Client: My target is a putative phage metallopeptidase domain-containing protein: MIQYQLAEDIDLRVKEILRKLKMAHIDETRVICLRSKGSGSRRVIARCHGLSRIMQLALNKTPHYVIEVLSESFDRLNKEDQTKVLIHEILHIPHSFGGGFRSHRPFVTRAKVQRMYDKFIKTE

The starting design is a 71-residue minibinder: MKKVEELKILSWKKKENDDGGYTVFAKVKVKLDDGEEKEAELTLQMAKDEKVEERIQGLGRVIINAVLASQ

Co-folded model of the target and the binder:
């Protein structure tokens, strides 16, 4: 059985990344960070989920994104690799912020993640 | 604060991603603890061997509760 919890630690790290990388298209109040345990997936470290039309009577005014880290895999990484994983998931969020999801190619590549990480560590 | 009392799956479909995982598009109906009923659409990422409806129920409840709390 998979257990989920809101992850304040991941939330703080994601917000820092968004601010330092100046990713203004992402509304940090509409990014939800979770941890999951017991997934059984060995190759997945984190995931980005899109939510559109939450509360449909409020009608498409509150799209949200969810960054889920799989605690067993994520916690084994050092801090640099954890940051790169989070950047990787953030890059799946399109500029439209409409609940869709960017594919890896051409939007989310290893080279782009490295460039963003380099910018992150140079920023105060 | 409102919370999900019940989540009913109305429909879902899946599409394979370029990495071999799946994107699941789910339409759900939620009953809140104040008696209101809402519809929501979820876009979830899943591995090939994950049970789709179990994950919609588990992850969907947690996500919707978090959205309701976030304002």
């Amino acid at each position: 059985m998979i257990q989920y919890q809101l992850a304040e630690d991941i939330d703080l790290r994601v917000k820092e990344i968004l601010r330092k990388l100046k990713m203004a298209h992402i509304d940090e109040t509409r990014v939800i960070c979770l941890r999951s345990k017991g997934s059984g997936s060995r190759r997945v470290i984190a995931r980005c989920h899109g939510l559109s039309r939450i509360m449909q009577l409020a009608l498409n005014k509150t799209p949200h994104y969810v960054i889920e880290v799989l605690s067993e895999s994520f916690d084994r990484l050092n801090k640099e690799d954890q940051t790169k994983v989070l950047i990787h998931e953030i890059l799946h969020i399109p500029h439209s912020f409409g609940g869709g999801f960017r594919s890896h190619r051409p939007f989310v590549t290893r080279a782009k993640v490295q460039r963003m990480y380099d910018k992150f560590i140079k920023t105060e | 604060m409102k919370k999900v009392e019940e989540l009913k799956i109305l429909s879902w479909k899946k599409k394979e991603n370029d990495d071999g995982g799946y994107t699941v598009f789910a339409k759900v109906k939620v009953k809140l603890d104040d008696g209101e009923e809402k519809e929501a659409e979820l876009t979830l990422q899943m591995a090939k061997d994950e049970k789709v409806e179990e994950r919609i129920q588990g992850l969907g409840r947690v996500i919707i509760n978090a959205v309701l709390a976030s304002q």

What does the site look like?

Consultant: Every structure and binding outcome here is predicted, and none is measured. The binder's third strand runs along target R47 to R53, with binder T43 pairing backbone to backbone with target G50. The binder's helix lays L59, V62, I63, A66 and V67 on a largely hydrophobic sheet that includes target Y4, I32, L34, L51 and V66.

Client: What happens with the binder mutations R55E/V62N/I63H?

Consultant: The predicted effect is negative, and the candidate has no reliable placement. Binder R55 originally bonds to target Y4 and E68, while V62 and I63 cover target Y4, L34, L51 and V66. Polar replacements probably suit that greasy surface poorly, though no mutation is isolated.

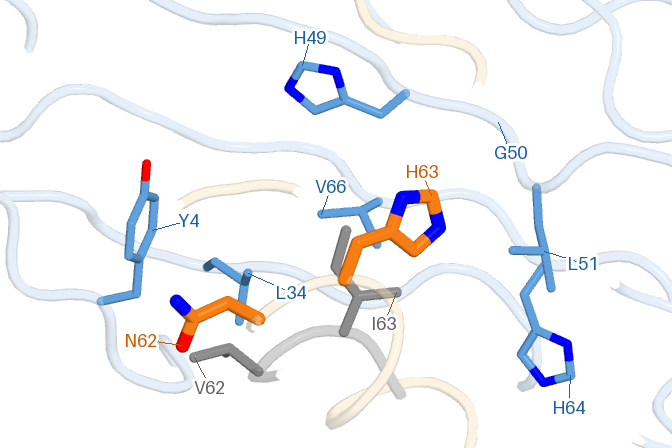
Binder I63H and V62N near target Y4, L34, L51 and V66, with old side chains gray, new ones orange and target residues blue. These views use one predicted model apiece and draw its polar contacts as dashes; the text goes by what most predictions agree on, which may be fewer bonds.

Client: And Q45I/E50Q/V67T?

Consultant: Against the start, this has a negative predicted effect. It alters Q45, which lies against target R47 and F101, removes the charge pairing with target R47, and puts a hydroxyl where valine meets target L51 and I54. Any could matter, and the new contacts are too uncertain to read.

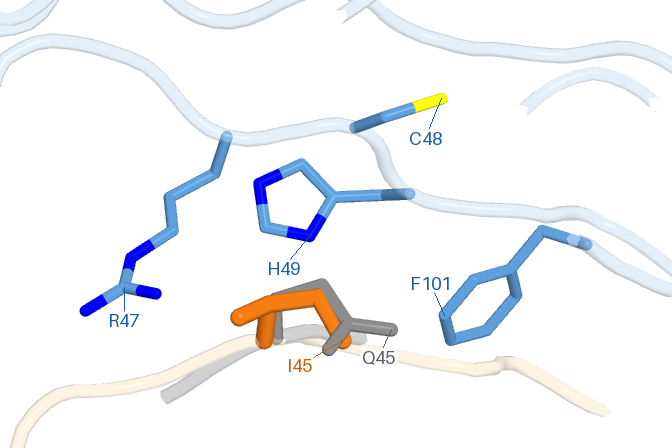
Binder Q45I beside target R47, H49 and F101.

Client: What about D18N/E39L/L44A?

Consultant: The predicted effect is neutral. Binder positions 18 and 39 only graze the target before and after. The shorter alanine gives up most of the packing against target H49, apparently tolerably in this combination.

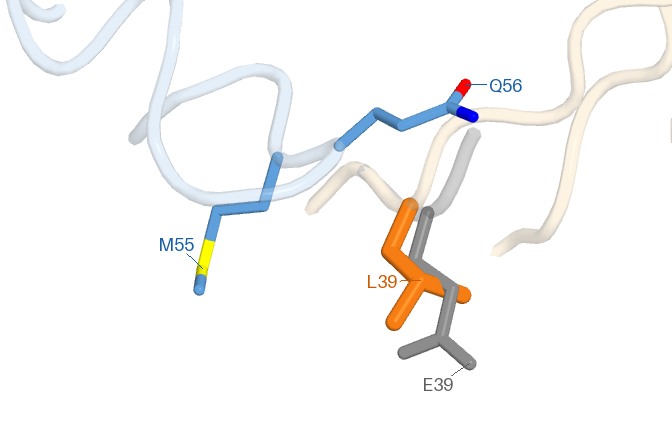
Binder E39L near target M55 and Q56.

Client: Does E41Q alone matter?

Consultant: Its predicted effect is negligible. Glutamine loses the salt bridge and packing with target R53, suggesting that this charge pair is dispensable here.

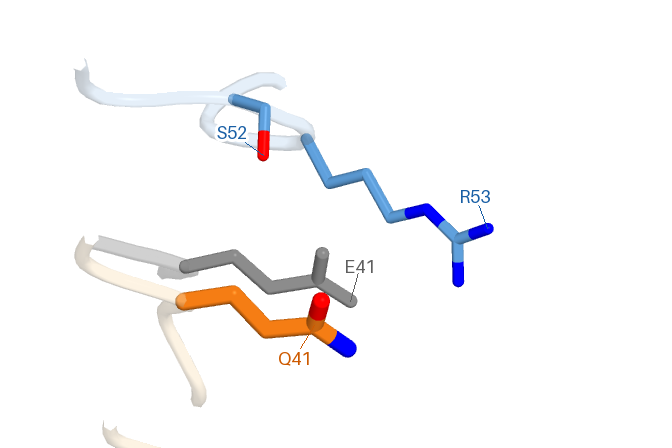
Binder E41Q beside target S52 and R53.

Client: How does D18E fare?

Consultant: It comes out neutral in the predictions. Aspartate skims target S103 to R105, and the longer glutamate merely brushes R105.

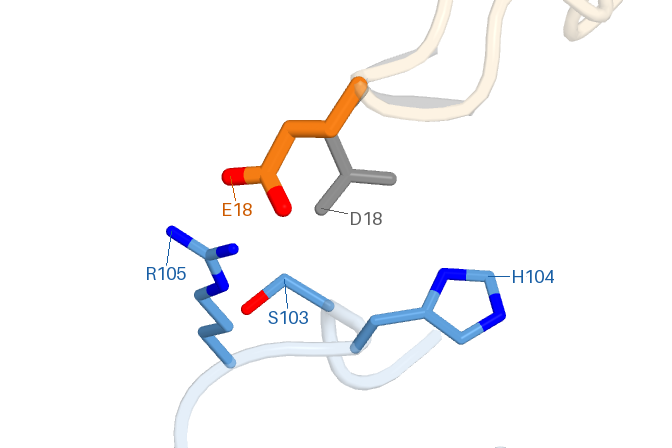
Binder D18E near target S103, H104 and R105.

Client: And E39R?

Consultant: Again the predicted effect is neutral, so the start remains the running best. Reversing the charge only trades faint contact with target M55 and Q56 for faint contact with I54.

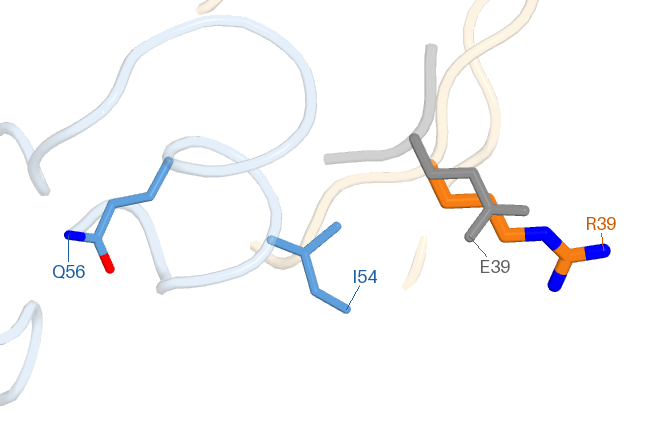
Binder E39R near target I54 and Q56.

Client: What comes of K38L/E39K/G58N?

Consultant: The predicted effect is positive, making this the running best. Where lysine rests on target L57, leucine also reaches I54 and Q56. Binder K39 gains a backbone hydrogen bond with target M55, while N58 lightly touches target M1 and Y4. Added hydrophobic packing and longer strand pairing plausibly help, but the credit is shared.

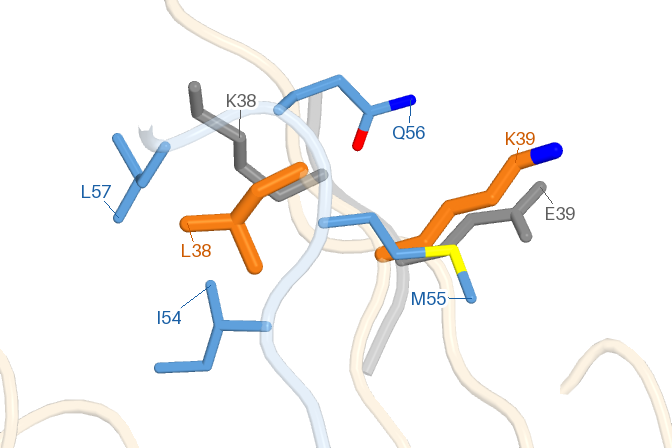
Binder K38L and E39K along target I54, M55, Q56 and L57.

Client: Building on that, what about G21D/A47D/R55Y?

Consultant: A large positive effect is predicted, and all three carry forward. Binder D21, like the glycine, has no lasting contact, and D47 settles against target S41. Y55 gives up arginine's bonds to target Y4 and E68 for light contacts, but also removes a positive charge beside target R47. Relieving that repulsion may help, although binder E50 loses its salt bridge to the same arginine. The contacts don't fully explain so large a gain.

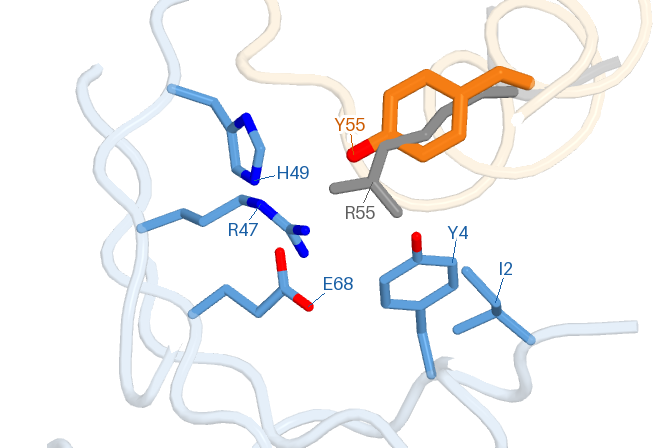
Binder R55Y among target I2, Y4, R47, H49 and E68.

Client: How about E36I/T43V/Q71L?

Consultant: Here the predicted effect is negative. Isoleucine cannot keep glutamate's hydrogen bond to target Q56, which may be the cost. Binder V43 preserves the contacts with target G50 and F101, and new packing of L71 on target L59 does not rescue the candidate.

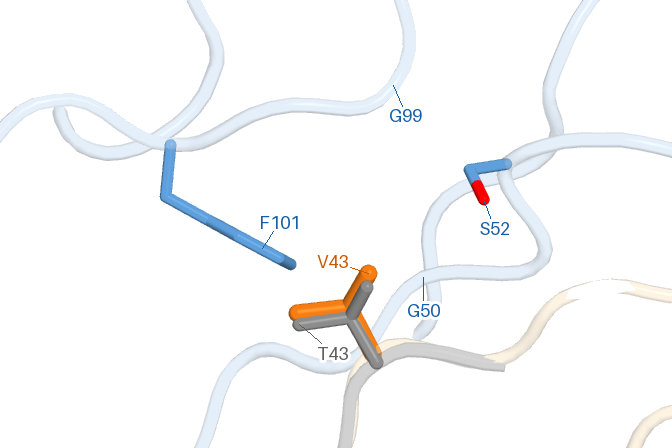
Binder T43V beside target G50, S52 and F101.

Client: And K39L/Q45H/V67H?

Consultant: The predicted effect is strongly negative, with no dependable bound arrangement. In the running best, K39 and Q45 hydrogen-bond to target M55 and H49, and V67 sits on target L51 and H64. Burying a polar histidine there could be costly, but the mutations cannot be separated.

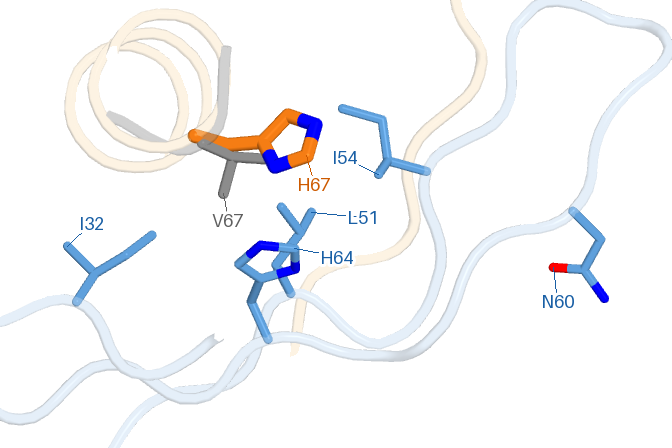
Binder V67H near target L51, I54 and H64.

Client: What does D21A/E36D/E41S do?

Consultant: It has a negative predicted effect. Binder position 21 still lacks steady contact. The shorter D36 loses the hydrogen bond to target Q56, while S41 keeps its backbone bonds but stops packing against target R53. Since E41Q is tolerated in the starting design, lost reach at 36 seems the likelier cause.

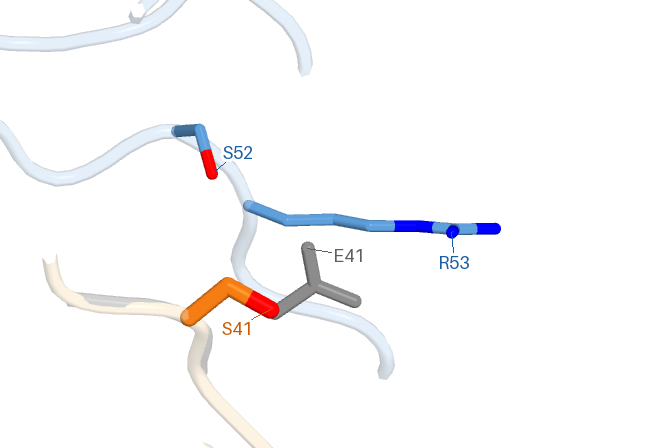
Binder E41S beside target S52 and R53.

Client: What about V67W alone?

Consultant: The effect is predicted to be positive, and this becomes the running best. Valine contacts target L51 and H64; tryptophan keeps both and adds I54, Q56 and K61. Binder E36 also gains packing on target L57. The mutation is isolated, and its broad ring probably covers surface that valine leaves open.

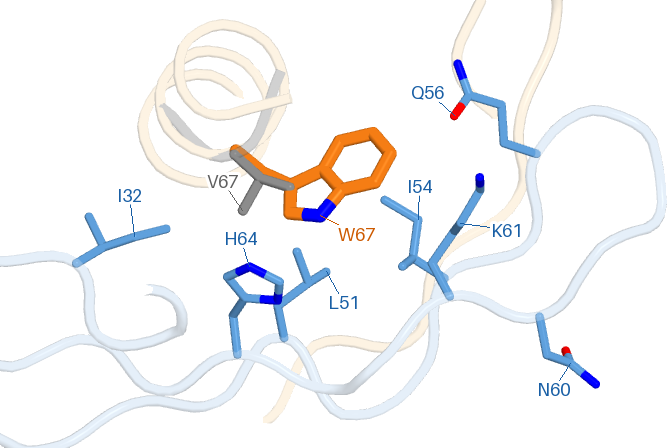
Binder V67W among target L51, I54, Q56, K61 and H64.

Client: And D47L on top of that?

Consultant: That gives a negative predicted effect. Aspartate only brushes target S41 and R47 in the running best, whereas leucine packs against S41 and V44, so added contact doesn't explain the result. Perhaps this binder loop prefers a small or polar residue near the arginine.

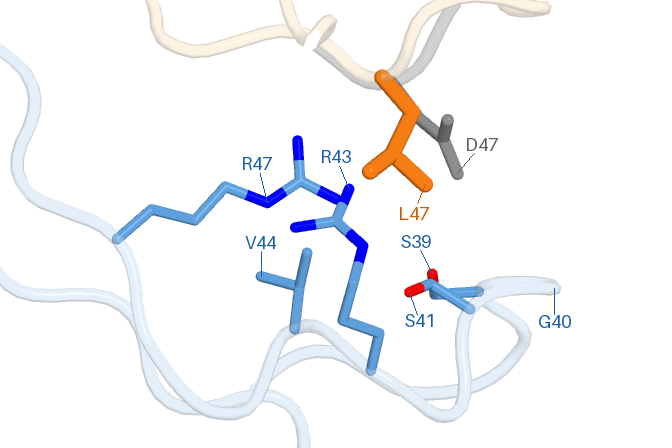
Binder D47L near target S41, V44 and R47.

Client: How does K39L/T43Y/Y55Q compare?

Consultant: Its predicted effect is negative. The backbone pairing survives, but Y43 replaces threonine's hydrogen bond to target S52 with packing, and binder L44 comes off target H49. Binder Q55 gains a hydrogen bond to target Y4. Bulk at 43 or the missing ring at 55 might be responsible.

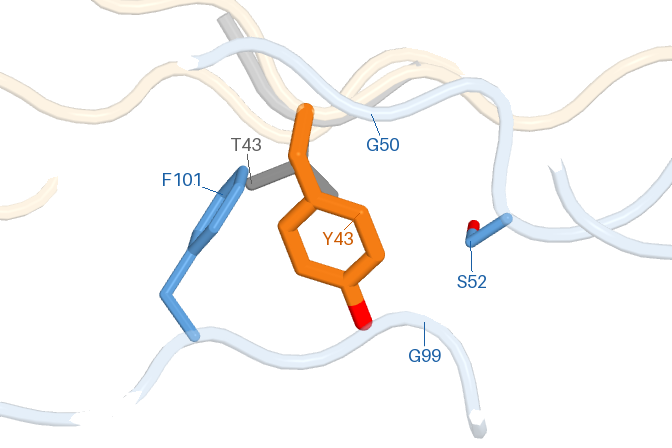
Binder T43Y beside target G50, S52 and F101.

Client: What about K39V/L42T/T43L?

Consultant: A strongly negative effect is predicted. Backbone bonds to target M55 and G50 persist, but T42 only grazes target L51, where leucine packs, and L43 lacks the hydroxyl that bonds to target S52. Strand pairing seems insufficient without suitable side chains.

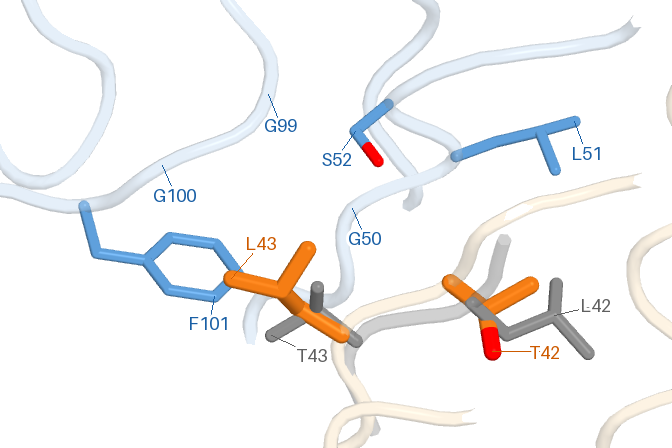
Binder T43L and L42T near target G50, L51, S52 and F101.

Client: And A40R/E50R/L59F?

Consultant: The predicted effect is large and negative. Binder R40 presses on target L51 and R53, which alanine hardly reaches, R50 brings like charge near target R47, and F59 keeps target Y4 but loses H49. The binder shifts, and its E36 leaves target Q56 and L57. Crowding and repulsion are both plausible causes.

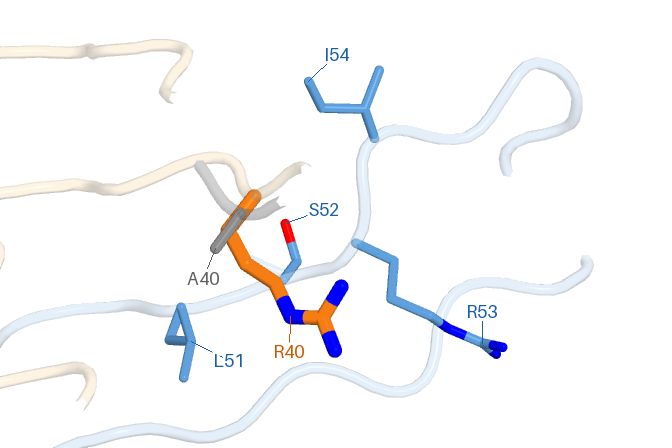
Binder A40R beside target L51, R53 and I54.

Client: What happens with L38S/Q45F/Y55Q?

Consultant: This too is strongly negative in predicted effect. Serine swaps leucine's packing on target I54 and Q56 for a hydrogen bond to the M55 backbone, and binder W67 loses target K61. Binder F45 spreads over more of the target and Q55 bonds to target Y4, but these apparently cannot offset losing the leucine, the tyrosine or both.

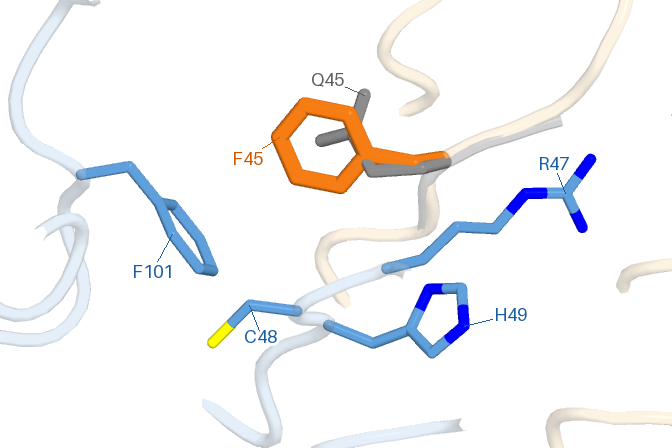
Binder Q45F among target R47, C48, H49 and F101.

Client: How about D19E/T43S/D47S?

Consultant: The predicted effect is neutral, so the running best stands. Binder D18 and E19 gain hydrogen bonds to target H104, and S47 gains one to target R47, while S43 loses the bond to target S52. The changes may cancel, or exposed hydrogen bonds may add little over those with water.

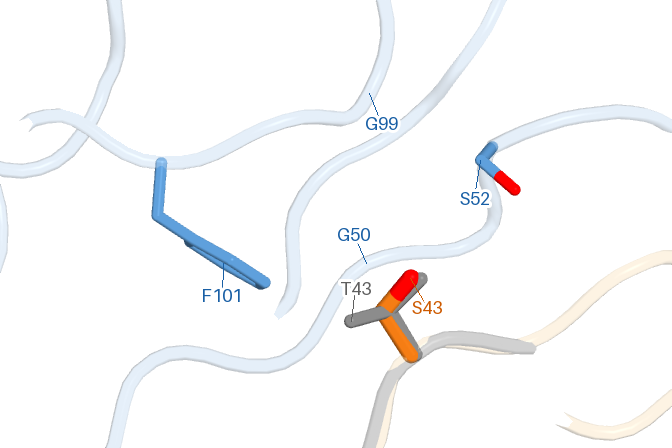
Binder T43S beside target G50, S52 and F101.

Client: Which design is best overall?

Consultant: The one carrying G21D/K38L/E39K/A47D/R55Y/G58N/V67W. Its modelled interface is confident, and the predicted effect relative to the start is strongly positive.

Its sequence is: MKKVEELKILSWKKKENDDGDYTVFAKVKVKLDDGEELKAELTLQMDKDEKVEEYIQNLGRVIINAWLASQ

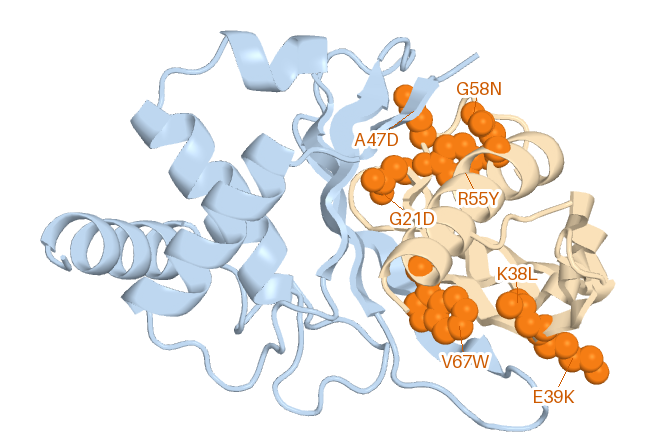
The final complex, with the target pale blue, the binder pale orange and side chains that differ from the start as orange spheres.

Client: So what does this target want from a binder?

Consultant: The predictions favor a strand paired with the target's edge, backed by a hydrophobic helix. Binder positions 39, 41 and 43 make backbone bonds along target G50 to M55, and Q45 continues the contact at target R47 and H49. Side chains at 39 and 41 appear fairly tolerant. Judging from combined mutations, the strand prefers a long polar residue at 36 for target Q56, leucines at 38 and 42 for target I54 and L51, and a small hydroxyl residue at 43.

On the helix, they favor nonpolar L59, V62, I63 and A66 against the target sheet, plus tryptophan at 67, the only gain traced to a single mutation. Near target R47, the best candidates have tyrosine at 55 and aspartate or serine at 47. They disfavor leucine at 47 and, less certainly, polar replacements on the helix's hydrophobic face, bulk at 40 and positive charge beside target R47.